User: Which surface of this DUF2857 domain-containing protein from Gammaproteobacteria does the nanobody cover?

Target: MATQLTQAGNQLLTELVMEVKSGNLRRCEAFGLTDEEIRLLNNLTIEDLYFLSQSPVSIITCQIHRENLRLLLTRAKEEQRQNIVIERCLTQGASIELLNYYFGLIPSQVSARRRLSGIRIGVGRSQSLNDEQKAELWHRWQQGGEPDLDRDSSLPLMMLCAEKMNISLTTVWNLLQEWSREGLLPVKTEGNAHVK

Starting nanobody: DVQLVESGGGLVQPGGSLRLSCAASGRTSSTKVMGWFRQAPGKEREFIGAISWRRGSAYYALSEKGRFTISRDNSKNTLYLQMNSLRPEDTAVYYCAARNGVLTTSESYYAYWGQGTLVTVSS

Co-folded model of the target and the binder:
Amino acid sequence: MATQLTQAGNQLLTELVMEVKSGNLRRCEAFGLTDEEIRLLNNLTIEDLYFLSQSPVSIITCQIHRENLRLLLTRAKEEQRQNIVIERCLTQGASIELLNYYFGLIPSQVSARRRLSGIRIGVGRSQSLNDEQKAELWHRWQQGGEPDLDRDSSLPLMMLCAEKMNISLTTVWNLLQEWSREGLLPVKTEGNAHVK
Amino acid sequence: DVQLVESGGGLVQPGGSLRLSCAASGRTSSTKVMGWFRQAPGKEREFIGAISWRRGSAYYALSEKGRFTISRDNSKNTLYLQMNSLRPEDTAVYYCAARNGVLTTSESYYAYWGQGTLVTVSS
């Protein structure tokens, strides 16, 4: 009976045979196959490959490249974290403009993400705020450290403000952008690399 | 697609200076933020600083203590890193990175990377 490692070896063999028959010897050479072995692969038929696929003999051994695995797992975790943040933004009424600003998403990507998350059409609308609400947002922004709007660290505080004030994220963003245009918000040129 | 090519690395003595360049080509509208990272042998990649094409603001990691300056030339789509008062611990491969979004220190958010240029600080 074939094991999963034997099956993986048979898949690799099939790939190498197809590469050799198409004139691509690079992977065969990288694996250290001799010219004689490559010629044998080139002469295999479909019936030969079927016969070999039934063999319990393993032609490969495996070793995990630990550094590559760690890098891939790290990338996967960070991608998941970014997707979680995007989903939260969508739930809080982030507009396409806001998502493009922070994540570079285009309208088709935003539409797809809204569809997958079950987000209603029109959630990204800006709301009108009275003077008391504007003053509350100003206070919360100052208390939260006044992060630069041109940095990713600004987004968590915006999301917290939107949650605490029960207003859309787009409303928070629009008002902060207005204050930034009026020169009312600080700009930092040096900062903490771990602020997120 | 965006391609990033670093240059300007090499051997320099302690106390010396180098200027690294990163030329961006391809779909440069996707390089709203460009930044510099470095990786010393046996260490994790480290954020140095980044600059936003939108506002022109530069942001630096606190560990640099003012020795490094990031600048850009929009007409050439080129990012620079001026490094002064170099020390042996600055020996690393220096990477240019770009993203279509807000300025961030997290390397996982950068979609485009150059191949790296080696800087060696040794007497």
């Amino acid at each position: 009976m074939a094991t999963q490692l034997t099956q993986a070896g048979n898949q690799l063999l099939t790939e190498l045979v197809m590469e050799v028959k198409s004139g691509n010897l690079r992977r065969c050479e990288a694996f250290g196959l001799t010219d004689e072995e490559i010629r044998l692969l080139n002469n295999l038929t479909i019936e030969d490959l079927y016969f070999l696929s039934q063999s319990p003999v393993s032609i490969i051994t495996c070793q995990i490249h630990r550094e590559n695995l760690r890098l891939l797992l790290t990338r996967a975790k960070e991608e998941q974290r970014q997707n979680i943040v995007i989903e939260r933004c969508l739930t809080q009424g982030a507009s396409i403009e806001l998502l493009n600003y922070y994540f570079g998403l285009i309208p088709s990507q935003v539409s797809a993400r809204r569809r997958l998350s079950g987000i209603r059409i029109g959630v990204g609308r800006s709301q009108s705020l009275n003077d008391e609400q504007k003053a509350e947002l100003w206070h919360r922004w100052q208390q939260g450290g006044e992060p630069d709007l041109d940095r990713d660290s600004s987004l968590p505080l915006m999301m917290l403000c939107a949650e605490k004030m029960n207003i859309s994220l787009t409303t928070v963003w629009n008002l902060l952008q207005e204050w930034s245009r009026e020169g009312l918000l600080p700009v930092k040129t040096e900062g903490n690399a771990h602020v997120k | 697609d965006v391609q990033l090519v670093e240059s300007g690395g090499g051997l320099v003595q302690p106390g010396g200076s180098l200027r690294l360049s990163c030329a961006a080509s391809g779909r440069t509208s996707s390089t709203k933020v460009m930044g510099w990272f470095r990786q010393a042998p046996g260490k994790e990649r480290e954020f140095i600083g980044a600059i936003s094409w939108r506002r022109g603001s530069a942001y630096y990691a606190l560990s640099e203590k003012g020795r490094f300056t990031i600048s850009r030339d929009n007409s050439k789509n080129t990012l620079y890193l001026q490094m002064n008062s170099l020390r042996p611990e600055d020996t690393a491969v220096y990477y240019c990175a770009a993203r279509n979004g807000v300025l961030t220190t997290s390397e996982s958010y950068y979609a485009y990377w150059g191949q790296g240029t080696l800087v060696t600080v040794s007497s």

Expert: The surface in question spans target helices around E78 and Y101 and loops at 148–151 and 185–195, though the starting nanobody cannot be placed reliably. All structures and outcomes here are computed, with no experimental confirmation. Numbering is sequential along each chain, not an antibody scheme.

User: Is the nanobody substitution L103->I favourable or unfavourable for binding?

Expert: Predicted to be highly favourable, so this candidate becomes the running best. The binder now has a definite pose, with I103 in CDR3 pairing its backbone with target D150 and D152, and hydrogen-bonding to and resting against R151.

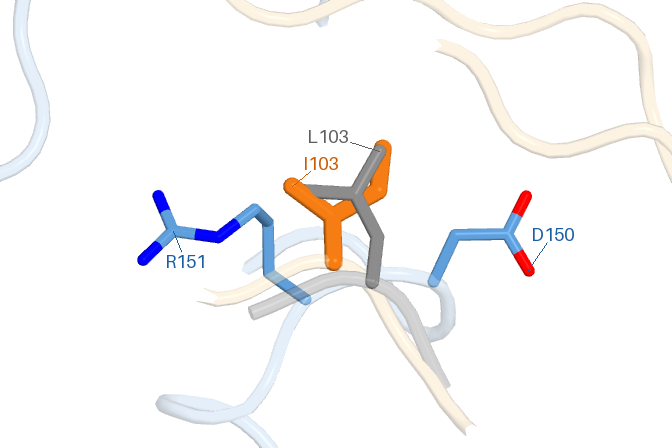
L103->I beside target D150 and R151, with the old side chain gray, the new one orange and target residues blue. Each close-up shows one of several predicted models, with close polar atoms joined by dashes; only those that persist from model to model count as bonds in the text.

User: Does S52->K improve recognition?

Expert: No, predicted recognition worsens sharply. S52 in CDR2 sits against target D150, and with lysine no reliable pose emerges. Size may outweigh complementary charge here.

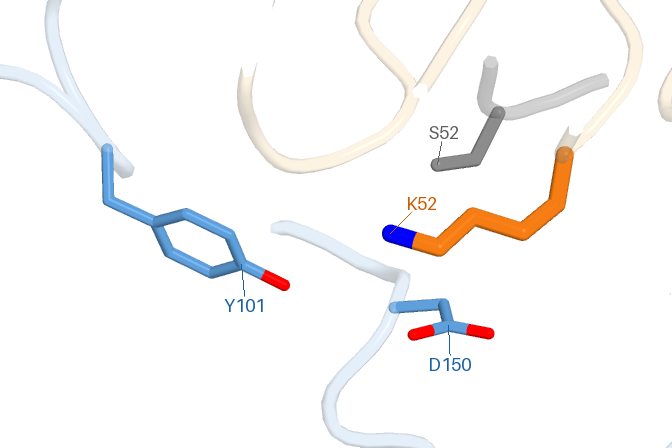
S52->K beside target Y101 and D150.

User: Will Y59->D let the binder engage more strongly?

Expert: No, far less strongly, as modelled. Y59 in CDR2 lies against target R151 and hydrogen-bonds to the backbone of N192 and A193. Aspartate trades those bonds for a salt bridge with R151, and the pose shifts, separating binder R54 from target Y101.

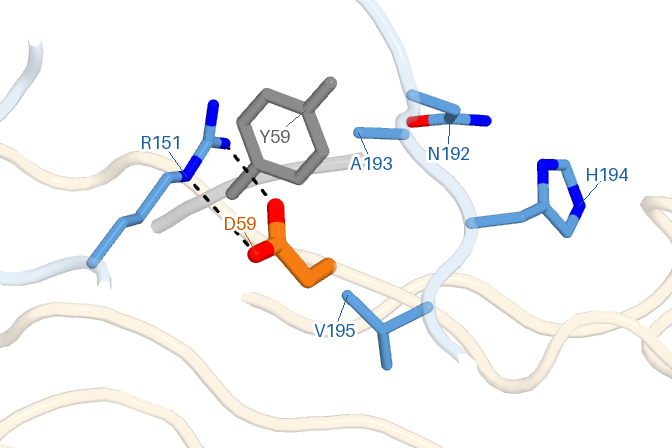
Y59->D beside target R151 and N192 through V195.

User: V102->T would impair recognition. True?

Expert: True, severely so in the prediction. V102 in CDR3 nestles among target Y101, Y102, D150, R151 and D152. Threonine loses the D152 contact, and its hydroxyl probably suits this partly aromatic niche less than a methyl does.

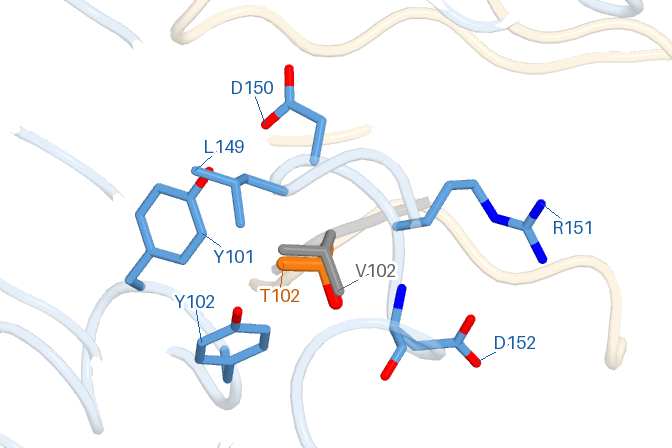
V102->T beside target Y101, Y102 and L149 through D152.

User: Does T105->E impair binding?

Expert: Yes, predicted binding is impaired. T105 in CDR3 grazes target R151 and K196. Glutamate instead brushes target D152, possibly meeting repulsion, and binder I103 loses its hydrogen bond to R151.

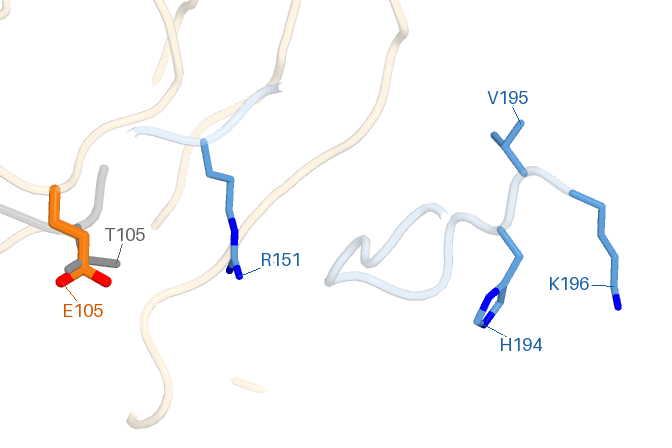
T105->E beside target R151, H194, V195 and K196.

User: Your verdict on Y109->P: tighter, looser or the same?

Expert: About the same, as computed, so tyrosine stays. Its packing against target Q82 dwindles to a light touch with proline, suggesting that this CDR3 contact contributes little.

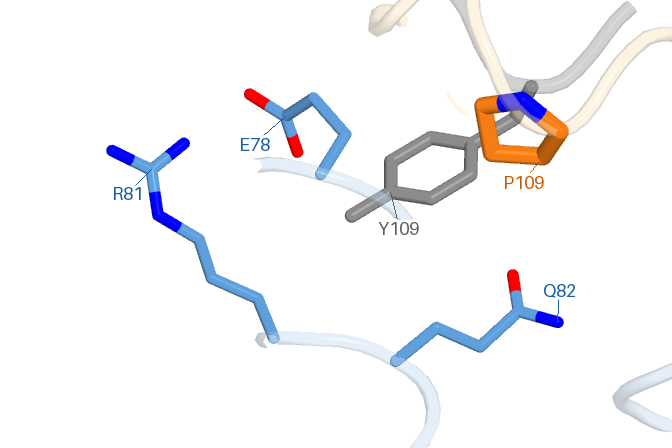
Y109->P beside target E78, R81 and Q82.

User: Is S52->R favourable or unfavourable?

Expert: Predicted to be very unfavourable. Arginine adds a salt bridge to serine's contact with target D150 and reaches Y101. But the pose moves, parting binder R54 from target Y101 and binder S108 from target E78. As with lysine, room seems short.

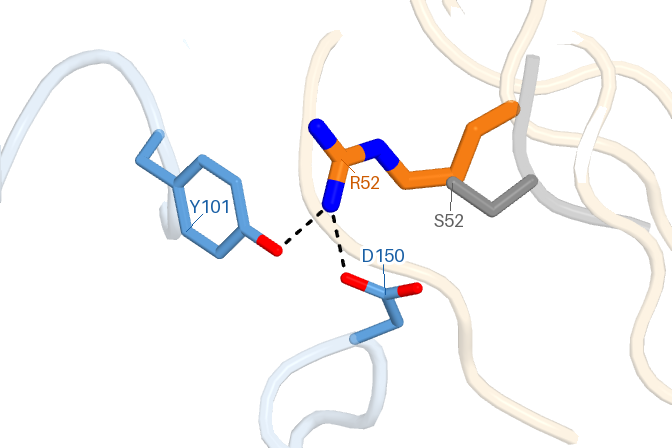
S52->R beside target Y101 and D150.

User: Does Y59->N confer better recognition?

Expert: No, modelled recognition is far worse. Asparagine hydrogen-bonds to target D148 and R151, but tyrosine's bonds to N192 and A193 disappear and the binder shifts. Both short replacements suggest that the ring's reach matters.

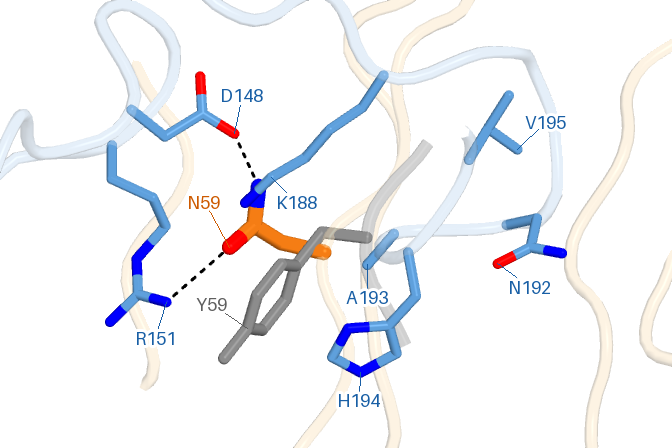
Y59->N beside target D148, R151, K188 and N192 through V195.

User: Will Y109->N strengthen engagement?

Expert: No, expected strength is about unchanged, and tyrosine stays. Asparagine only skims target E78 and Q82, so the ring's packing against Q82 again looks dispensable.

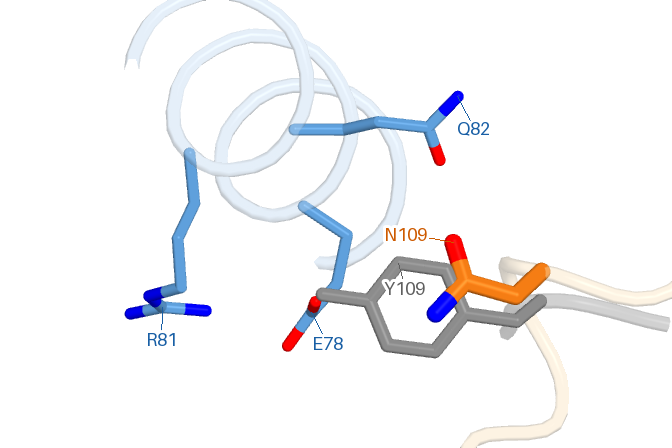
Y109->N beside target E78, R81 and Q82.

User: R55->H would impair recognition. True?

Expert: True, predicted recognition falls steeply. R55 in CDR2 forms a salt bridge with target D150 and a hydrogen bond to S180. Histidine, shorter and mostly neutral, probably cannot replace these, and the candidate has no dependable pose.

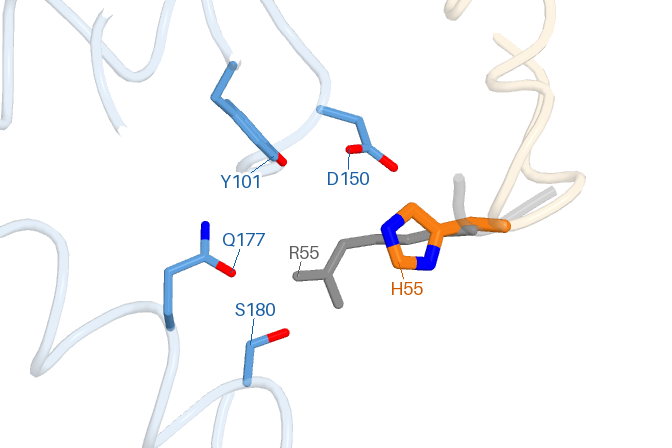
R55->H laid onto the earlier design's pose, beside target Y101, D150, Q177 and S180.

User: Does A58->T impair binding?

Expert: No, it improves predicted binding and joins L103->I in the running best. Alanine in CDR2 hardly reaches target K188 and T189, whereas threonine pairs backbones with K188 and hydrogen-bonds to the backbone of T189. Binder R55 also gains contact with target P186 and V187, and framework E44 forms a salt bridge with target R70. Threonine's branched side chain may favour the extended backbone that such pairing needs.

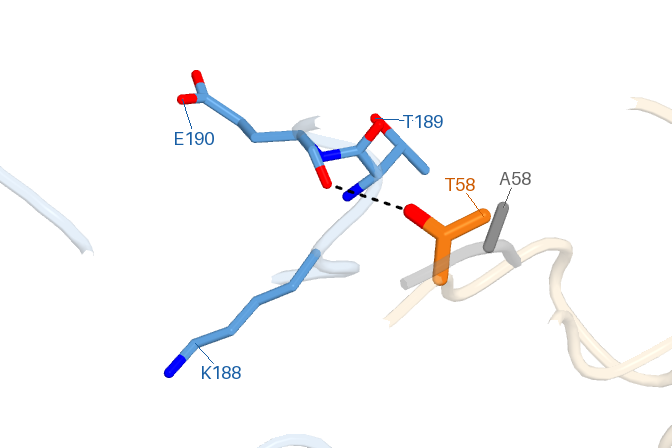
A58->T beside target K188, T189 and E190.

User: And I103->L: tighter, looser or the same?

Expert: Much looser, as predicted. Leucine keeps the backbone pairing with target D150 and D152 and the packing against R151, so local contacts don't explain the drop. Binder R55, however, leaves target D148, P186 and V187 and forms a salt bridge with D150. Isoleucine may shape CDR3 in a way that seats the whole binder better.

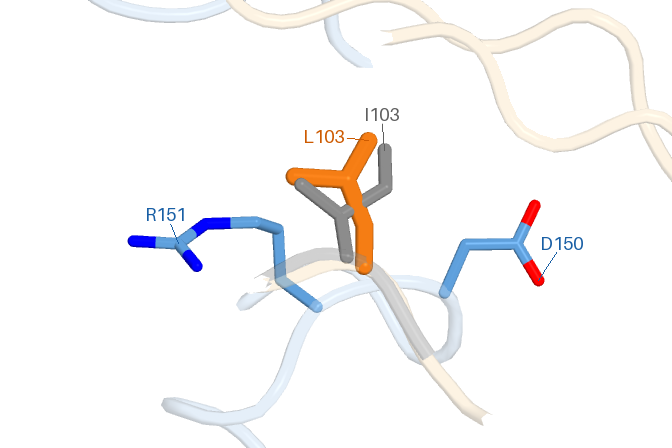
I103->L beside target D150 and R151.

User: Is T104->R favourable or unfavourable?

Expert: Strongly unfavourable in the model. T104 in CDR3 hydrogen-bonds to target D152. Arginine makes a salt bridge there and reaches the backbone of target Y102, but binder I103 loses its backbone pairing with D152, which may matter more.

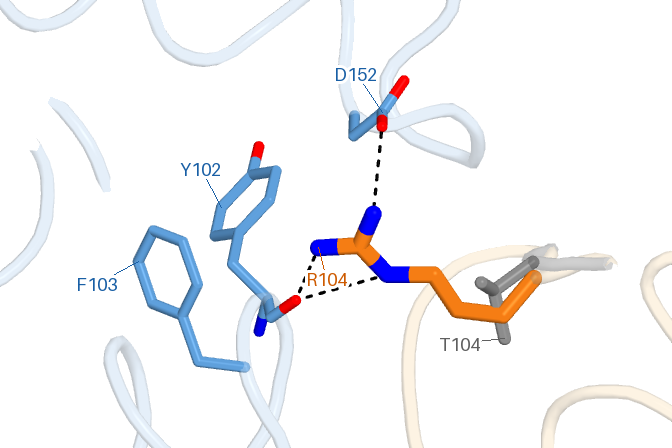
T104->R, with the old binder laid onto the new pose, beside target Y102, F103 and D152.

User: Does S52->I improve recognition?

Expert: No, computed recognition worsens greatly. In the running best, serine hydrogen-bonds to target D150. Isoleucine only presses against it, and the pose shifts. Every larger residue tried here fares badly, which points to crowding.

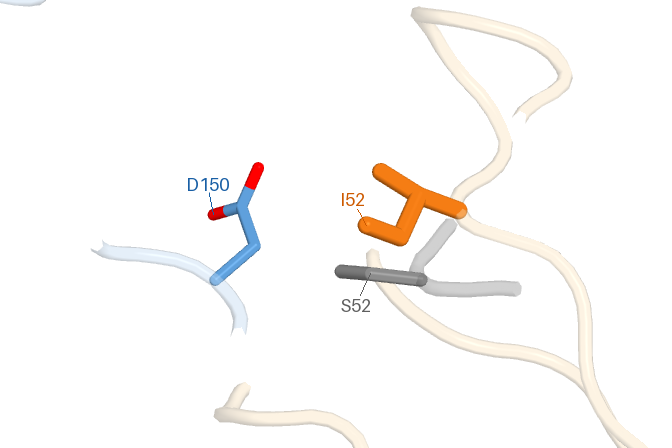
S52->I beside target D150.

User: Will E107->D make the binder engage more strongly?

Expert: No, about as strongly by prediction, so glutamate stays. This CDR3 residue only grazes target L71, and aspartate makes no lasting contact. The salt bridge from binder E44 to target R70 also goes, apparently at little cost.

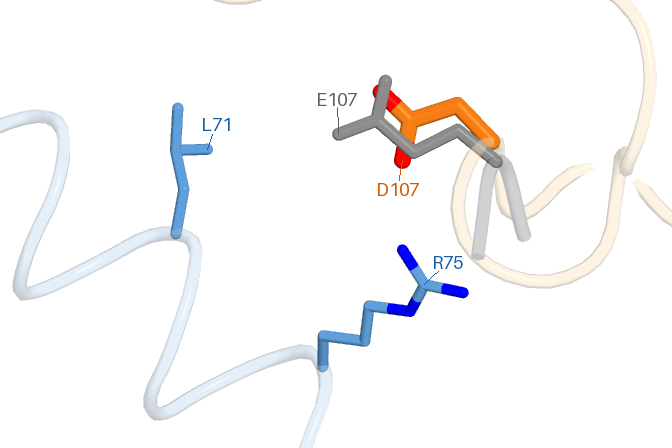
E107->D beside target L71 and R75.

User: S106->T would impair recognition. True?

Expert: Not true; predicted recognition improves, and the substitution enters the running best. Serine in CDR3 hydrogen-bonds to target E78, while threonine packs against it. The added methyl may fit more snugly, though the contacts alone don't settle why.

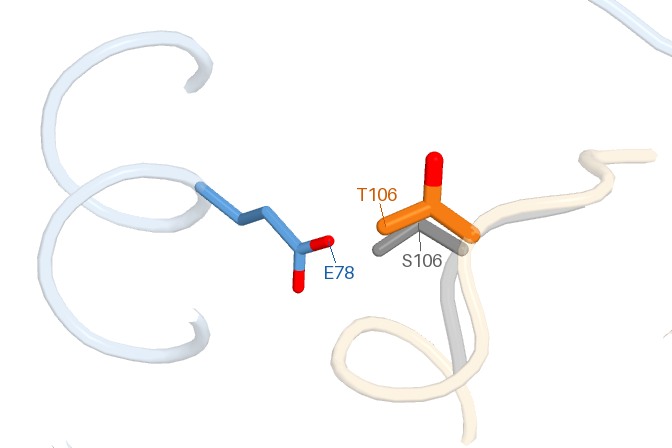
S106->T beside target E78.

User: Does R55->K impair binding?

Expert: Yes, modelled binding is impaired. Arginine now forms a salt bridge with target D148, lies against D150 and V187, and hydrogen-bonds to the backbone of P186. Lysine keeps only the D150 contact, so charge alone seems insufficient.

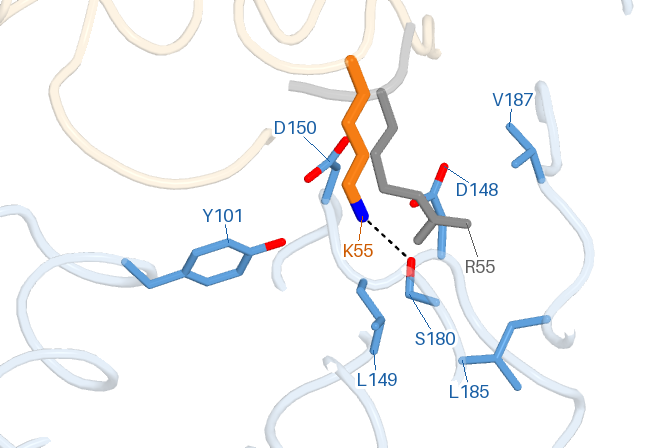
R55->K beside target Y101, D148, L149, D150, S180, L185 and V187.

User: Which candidate is best overall?

Expert: L103->I + A58->T + S106->T, which has a confidently predicted interface and ranks far above the start.

Its sequence: DVQLVESGGGLVQPGGSLRLSCAASGRTSSTKVMGWFRQAPGKEREFIGAISWRRGSTYYALSEKGRFTISRDNSKNTLYLQMNSLRPEDTAVYYCAARNGVITTTESYYAYWGQGTLVTVSS

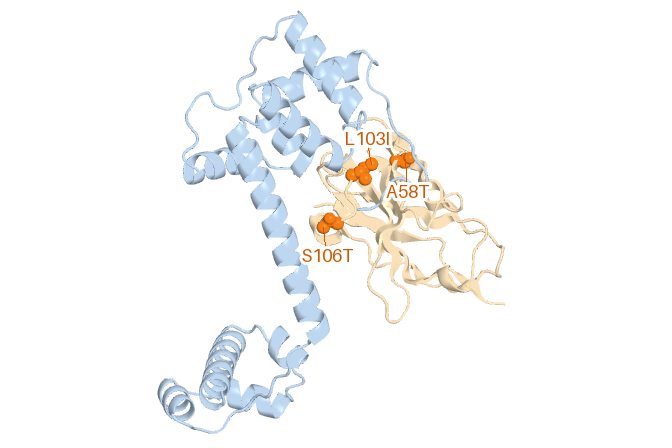
The whole final complex, with the target pale blue, the binder pale orange and side chains that differ from the start as orange spheres.

User: What does this target want from a binder?

Expert: The predictions favour a close fit around the target's D148–D152 loop. In CDR3, that means nonpolar valine at 102 against target Y101 and Y102, isoleucine rather than leucine at 103 where the backbones pair, and compact threonine at 104 bonding to target D152. In CDR2, it means small serine at 52, arginine's long, hydrogen-bonding side chain at 55 and tyrosine's ring at 59. Threonines at binder 58 and 106 help at the flanks, against target K188 and E78 respectively, while binder 107 and 109 tolerate the substitutions tried.

The predictions disfavour bulk at binder 52, arginine at 104, a hydroxyl at 102, glutamate at 105, and shorter side chains at 55 or 59. Although the target loop is highly charged, new salt bridges to it do not appear to make up for a shifted pose or lost backbone pairing.